# Editing a helical minibinder against Actinomyces ribonuclease P protein

An arginine projects from the β-sheet of the Actinomyces ribonuclease P protein component into a cluster of acidic side chains on a 70-residue minibinder. Beside it lie exposed valines, ringed by more basic residues. All structures here are computer models, and every effect on binding is predicted from them rather than measured.

Target sequence: MLRSEDFSAAVRSGARSGSRRLVVHYCAGPNYGPDSRPEADAAGAVDALPQARVGIVVSKKQVARATHRNRIKRRVRALMRARLDTLEPGARVVVRGLAGADGATSEQLAADLDRLLARSRHLAHTGRRR

Starting binder: NEEIEEMYIMYLFMKESGHPEVARQFEEALDRIEEIAEENGGDIDAIDVDEYEDIFDELEDAFDEAEDED

Predicted complex (target, then binder):
Amino acid sequence: MLRSEDFSAAVRSGARSGSRRLVVHYCAGPNYGPDSRPEADAAGAVDALPQARVGIVVSKKQVARATHRNRIKRRVRALMRARLDTLEPGARVVVRGLAGADGATSEQLAADLDRLLARSRHLAHTGRRR
Amino acid sequence: NEEIEEMYIMYLFMKESGHPEVARQFEEALDRIEEIAEENGGDIDAIDVDEYEDIFDELEDAFDEAEDED
């Protein structure tokens, strides 16, 4: 008999990648995926394709000072904005800032983010089939 | 508001990852934020973030604790 915890564990492990500074969760877009699209409006009045959406979390457990948490969030937001068009349409991404992010340079955060996005995206598409 | 949109994305993750109790906490908090916005004329962007900073901190802590359980 499958339990809900078993289902959560399978979902949880499918699209997560981390470092000392950041954890990235990547969820591919809606039911139609990146290689197909819902029925197009016959009038052709689609203003924009679904854009990837990003959530950022830095807990008090990881970084005690509010000004430090806010600084990390601002920096990660800027880095993610620069990368939105590289994400699959409709993707949903959550970035966790860990204690190691406090005091990290923008270059360190960017390098981590690029690596973790690529890995978590790969896991979202292939990592759990084996 | 960017922070509210971020909280909504985190809500979706908790809901999909099998944490319905945390997802409900997010939903209740987002409902509370909407009530505060209505009290300020419906302008969510005009709301002082400091007025619900504690709400956001609690949600982020709950998210982090759920991640640690996984």

That arginine is target R96, and the valines are target V57 and V94. The binder meets them with helices 1 and 3. Each step edits the parent, meaning the best binder so far. Residues belong to the binder unless marked as the target's.

## Step 1: E6D/I9F

In helix 1, E6 rests on target G55 and I56 and pairs with target R77, while I9 lies against target R53, V54, G55 and R92. Predicted binding is reduced, and both edits are dropped. The shorter D6 keeps only the salt bridge, F9 shifts toward target V93 and V94, and F13 and E16 lose target R92. Either edit could be responsible.

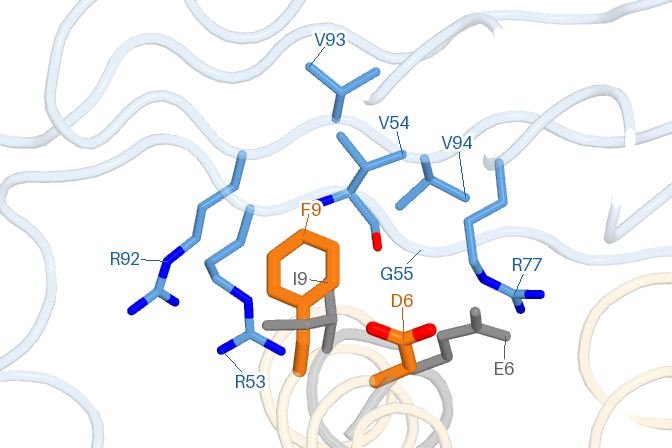
E6D/I9F near target R53, R77, R92 and V94, with old side chains gray, new ones orange and target residues blue. Each close-up shows one of several predicted models, with close polar atoms joined by dashes; only those that persist from model to model count as bonds in the text.

## Step 2: E16F

E16, in helix 1, forms a salt bridge with target R92. The variant scores far below the parent and is discarded. It cannot be placed reliably on the target, which suggests that an aromatic ring is a poor substitute for this charge pair.

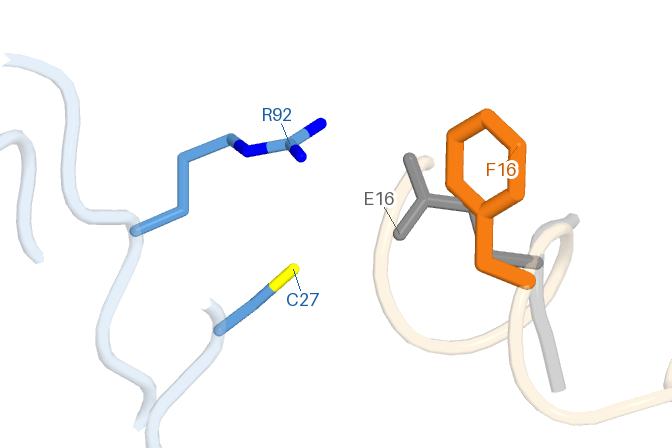
E16F overlaid on the parent's pose, near target C27 and R92.

## Step 3: D68Q/D70W

D68, late in helix 3, pairs with target K61 and R96, while the terminal D70 has no lasting partner. Computed binding goes down, so the parent stays. W70 reaches target R16 and H25, but Q68 disengages. The added packing may not repay the lost salt bridges.

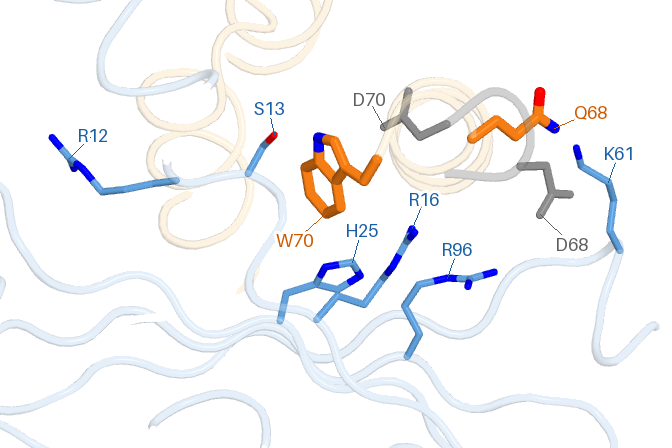
D68Q/D70W with target R16, H25, K61 and R96.

## Step 4: M10N/G18D

M10, in helix 1, covers target V57 and V94, and the loop residue G18 makes no consistent contact. Predicted binding is improved, and both edits carry forward. N10 sits on target G55 and hydrogen-bonds to the backbone of target I56, while D18 stays free. A short amide satisfying a strand's backbone is a plausible cause, though the edits are not separated.

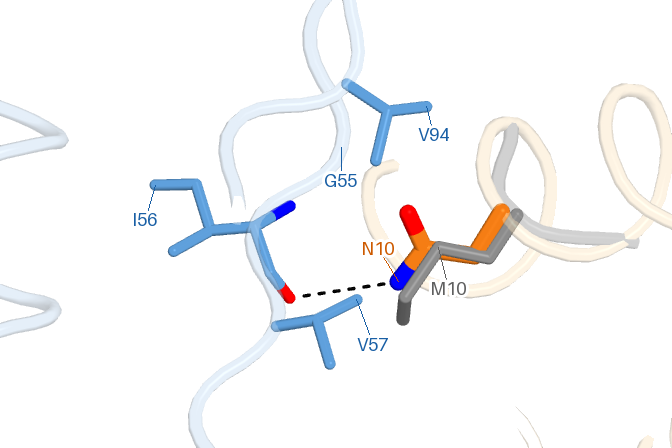
M10N beside target G55, I56, V57 and V94.

## Step 5: E6D/F63M/E67L

E6 contacts target G55, I56 and R77. In helix 3, F63 covers target V57 and V94, and E67 pairs with target R16 and R96 and hydrogen-bonds to target H25. This combination scores above the parent and replaces it. D6 keeps its salt bridge, M63 keeps the valines, and L67 lies against target V94 and R96, with a backbone hydrogen bond to target R16. Nonpolar cover over the sheet may help, but no single edit can be credited.

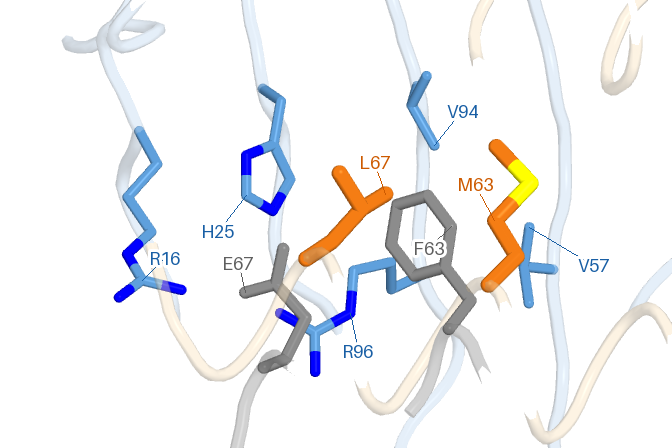
F63M/E67L among target R16, H25, V57, V94 and R96.

## Step 6: N10Y/D61Q/D68Q

N10 bonds to the backbone of target I56, D61 pairs with target K60, and D68 engages target R16 and R96. Computed binding goes down sharply, and none of the edits is kept. No dependable binding mode emerges. Tyrosine may crowd the strand, and removing negative charge probably adds to the cost.

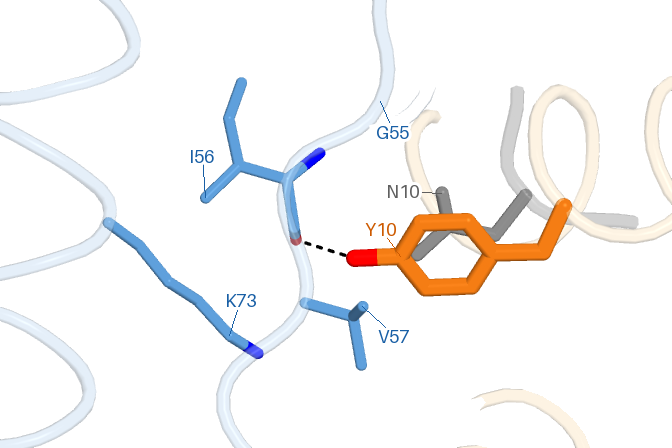
N10Y with target G55, I56, V57 and K73.

## Step 7: F13I/D57Y/L67N

F13, in helix 1, lies over target R92, V93 and V94. D57 meets target K60 and R69, and L67 covers target V94 and R96. Predicted binding is greatly reduced, leaving the parent in place. The variant's position is too uncertain to assign contacts, but losing nonpolar surface and a salt bridge together is a likely explanation.

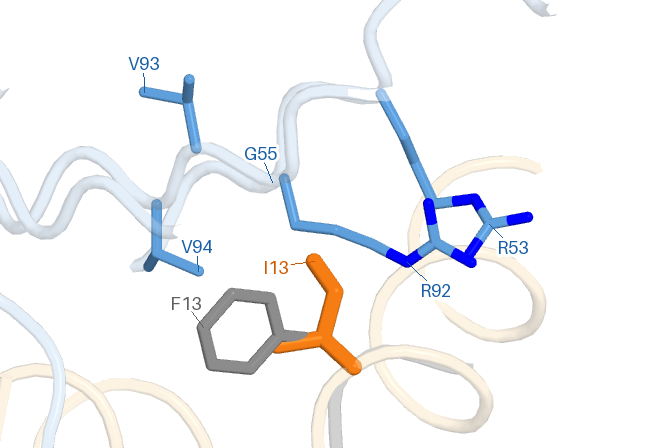
F13I overlaid on the parent's pose, near target R92, V93 and V94.

## Step 8: I9F

In this parent, I9 touches only target R53. Predicted binding is essentially unchanged, and isoleucine stays. F9 extends across target V54, G55, R92 and V94 as well, but N10 loses its backbone bond, and L12 and E16 lose target R53. The gains and losses appear to cancel.

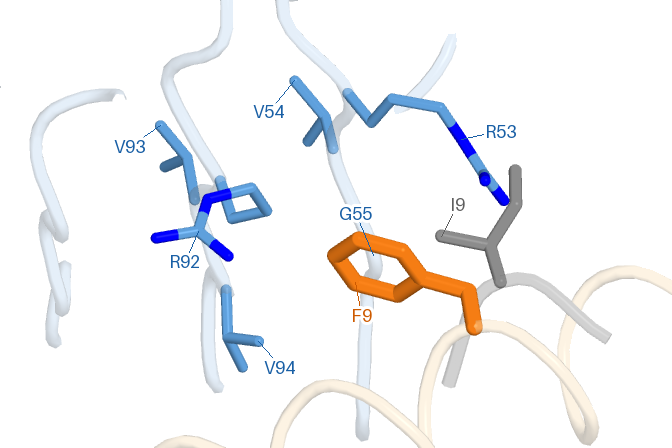
I9F against target R53, V54, G55, R92 and V94.

## Step 9: D6N

D6 forms a salt bridge with target R77. Computed binding goes up, and N6 joins the parent. It trades that bridge for a hydrogen bond to the backbone of target I56, while E3 picks up target K73. Unlike aspartate, asparagine can donate a hydrogen bond, which probably suits this stretch of backbone.

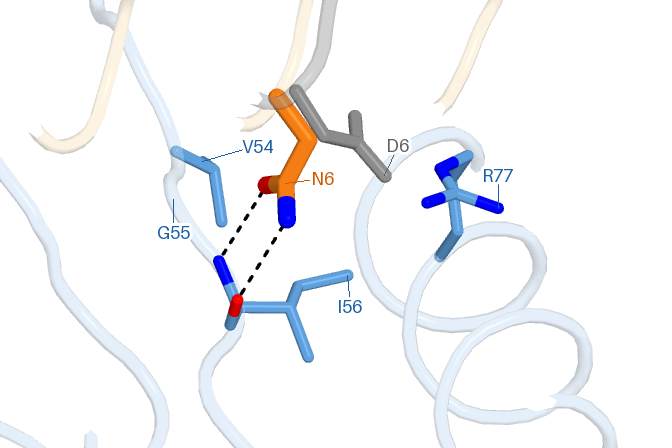
D6N beside target G55, I56 and R77.

## Step 10: F13W/E53Y

F13 rests on target C27, R92 and V94, while E53, in helix 3, only grazes target A66 and R69. The variant scores about level with the parent and is not adopted. W13 adds target H25 and V93, and Y53 hydrogen-bonds to target N70. There seems to be room for a larger ring, though the extra contacts bring no clear gain.

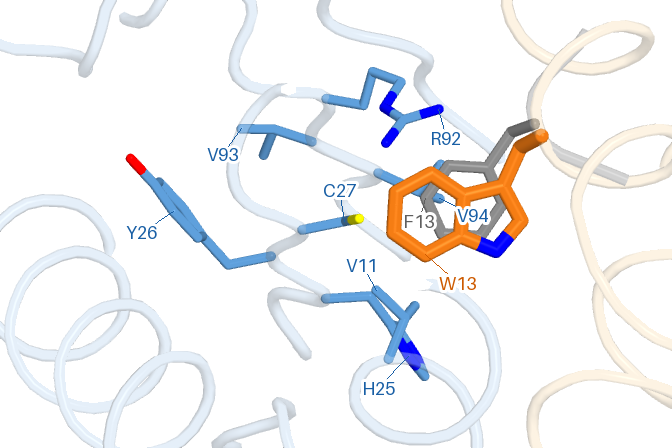
F13W among target H25, C27, R92, V93 and V94.

## Step 11: E16L/E60R

E16 pairs with target R92. E60, in helix 3, rests on target V57, bonds to the backbone of target V58 and pairs with target K73. The result scores far below the parent and is set aside. L16 hardly reaches target R92, and R60 puts positive charge beside target K73. Lost salt bridges and added repulsion probably both contribute.

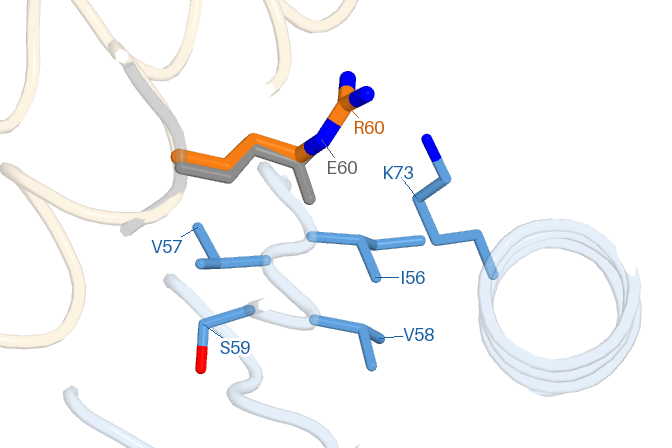
E60R near target V57, V58 and K73.

## Step 12: E16D

This edit shortens the acid that pairs with target R92. Computed binding holds about steady, and the parent keeps E16. D16 bridges to target R53 and R92, suggesting that charge matters more than length here.

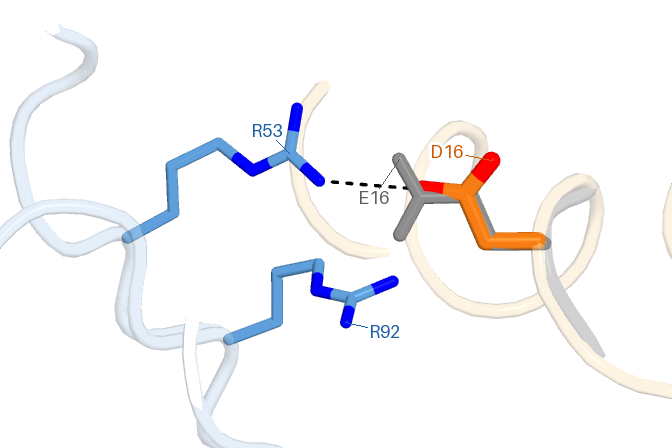
E16D with target R53 and R92.

## Step 13: N10I/E16D/D70E

N10 bonds to the backbone of target I56, E16 pairs with target R92, and D70 brushes target S13 and R16. Predicted binding is strongly reduced, so the edits are dropped. I10 touches target G55 and V57, but its side chain cannot hydrogen-bond. D16 keeps its bridge and E70 remains peripheral. Since E16D alone is tolerated, N10I is the likeliest cause.

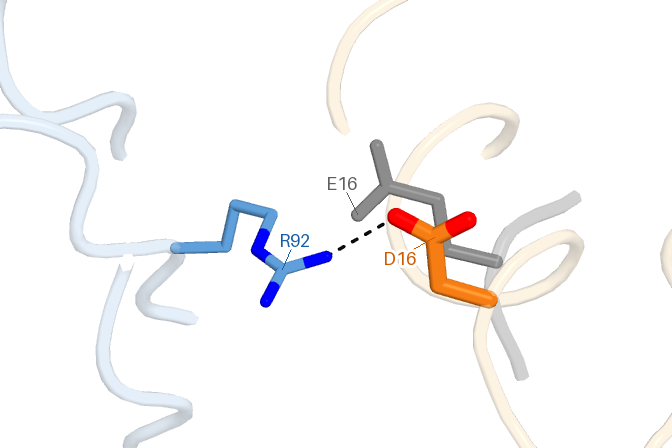
E16D beside target R92.

## Step 14: E53M/D64N

E53 skims target A66 and R69, while D64, in helix 3, hydrogen-bonds to target S59 and pairs with target R96. Computed binding goes down, and the parent stands. M53 stays marginal, and N64 loses the bond to target S59 and holds target R96 through hydrogen bonds alone. The lost charge pair may explain the drop.

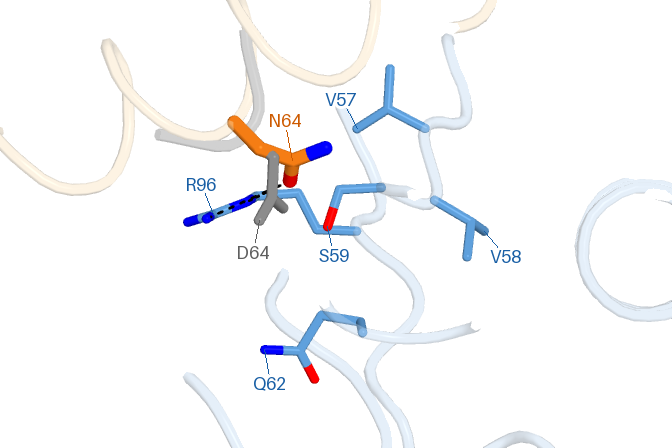
D64N near target S59, Q62 and R96.

## Step 15: L67Q

L67 lies against target H25 and R96 and has a backbone hydrogen bond with target R16. The variant scores far below the parent, so leucine stays. Q67 keeps these contacts and even adds a hydrogen bond to target H25, while F13, E60 and D68 lose contacts. The position may prefer a nonpolar side chain, but the contacts do not readily explain so large a fall.

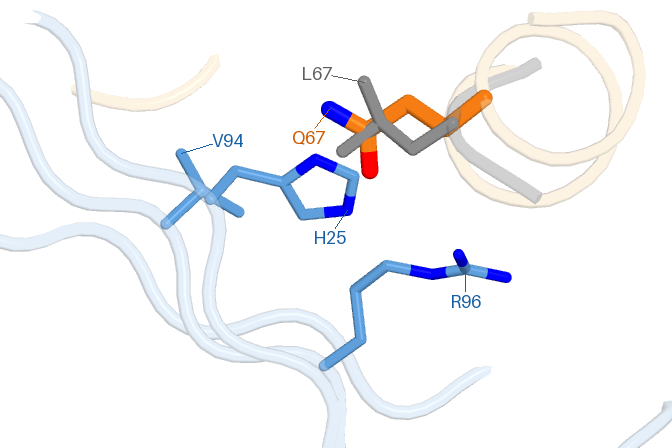
L67Q against target H25, V94 and R96.

## Step 16: N10Q/D57S/E60I

N10 and E60 bond to the backbone of target I56 and V58 respectively, and D57 and E60 pair with target R69 and K73. Predicted binding is reduced by a wide margin, and the edits are rejected. The modelled complex has no trustworthy arrangement. Serine and isoleucine cannot form the salt bridges, and glutamine may be too long for the backbone bond.

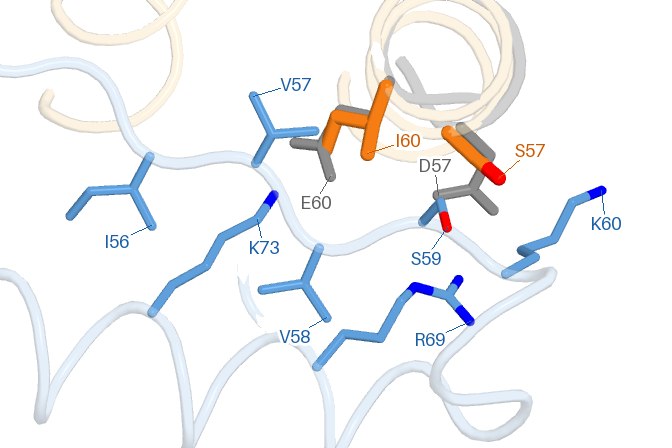
D57S/E60I overlaid on the parent's pose, near target V57, V58, K60, R69 and K73.

## Step 17: D18W

The loop residue D18 makes only glancing contact with target V11. Predicted binding is about unchanged, and D18 is retained. W18 leans on target A9, probably too far out on the rim to matter.

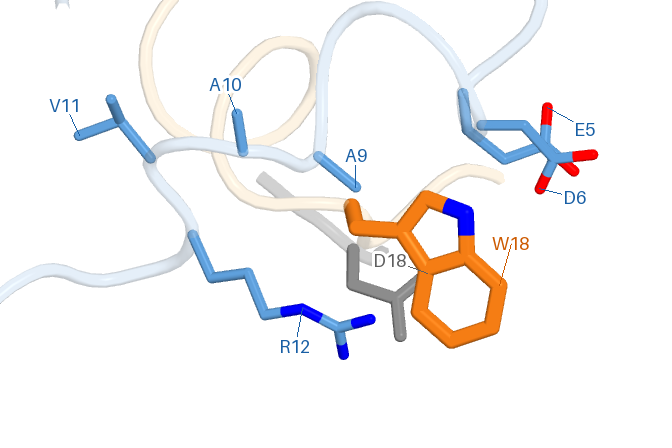
D18W near target A9 and V11.

## Step 18: F56L/D68N

F56, in helix 3, has no regular target partner. D68 pairs with target R96 and has a backbone hydrogen bond with target R16. Computed binding goes up, and both edits are kept. L56 just reaches target K73, while N68 keeps the backbone bond and hydrogen-bonds to target R96. Elsewhere, D57 gains a salt bridge with target K60, and D61 bonds to the backbone of target K61. Helix 3 may settle better, through either edit.

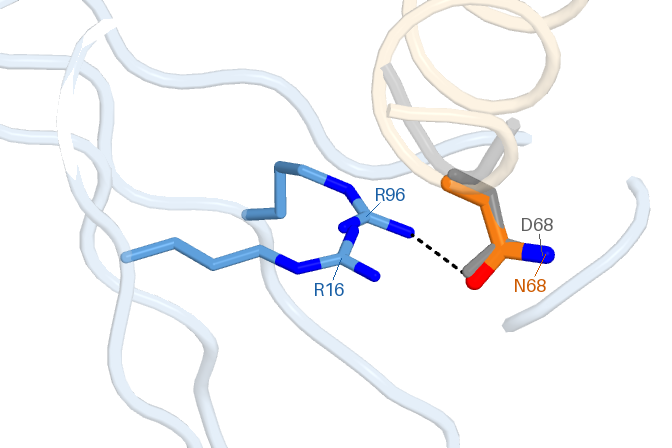
D68N with target R16 and R96.

## The resulting design

The best design is that of step 18, which carries E6N/M10N/G18D/F56L/F63M/E67L/D68N. It scores far above the start, and its interface is predicted with confidence.

Final binder: NEEIENMYINYLFMKESDHPEVARQFEEALDRIEEIAEENGGDIDAIDVDEYEDILDELEDAMDEALNED

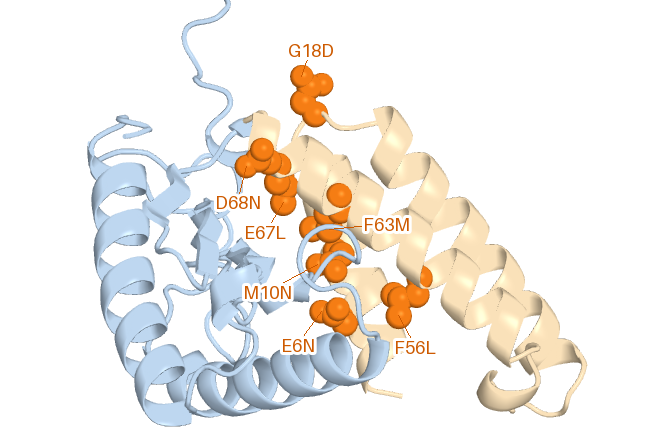
The final complex, with the target pale blue, the binder pale orange and side chains that differ from the start as orange spheres.

## What this target wants

Along helix 1, the predictions favor asparagine at positions 6 and 10, where short amides bond to the backbone of target I56. They also favor nonpolar cover over the sheet: isoleucine or phenylalanine at 9, an aromatic ring at 13, and leucine at 67 against target H25 and R96. Methionine at 63 covers target V57 and V94, though it is never tested alone.

Around this center, the models favor acids facing basic residues: position 16 with target R92, 57 with target R69, 60 with target K73, and 64 with target R96. Either acid serves at 16, while the evidence for the others comes from combined edits. Not every salt bridge is needed, since the best design has asparagine at both 6 and 68.

The predictions argue against hydrophobic residues at 16 and glutamine at 67. From combined edits, they also discourage replacing N10 with tyrosine, isoleucine or glutamine, putting glutamine at 68, and placing positive charge at 60. Larger rings at 9, 13 or 18 add contacts without a clear gain in predicted binding.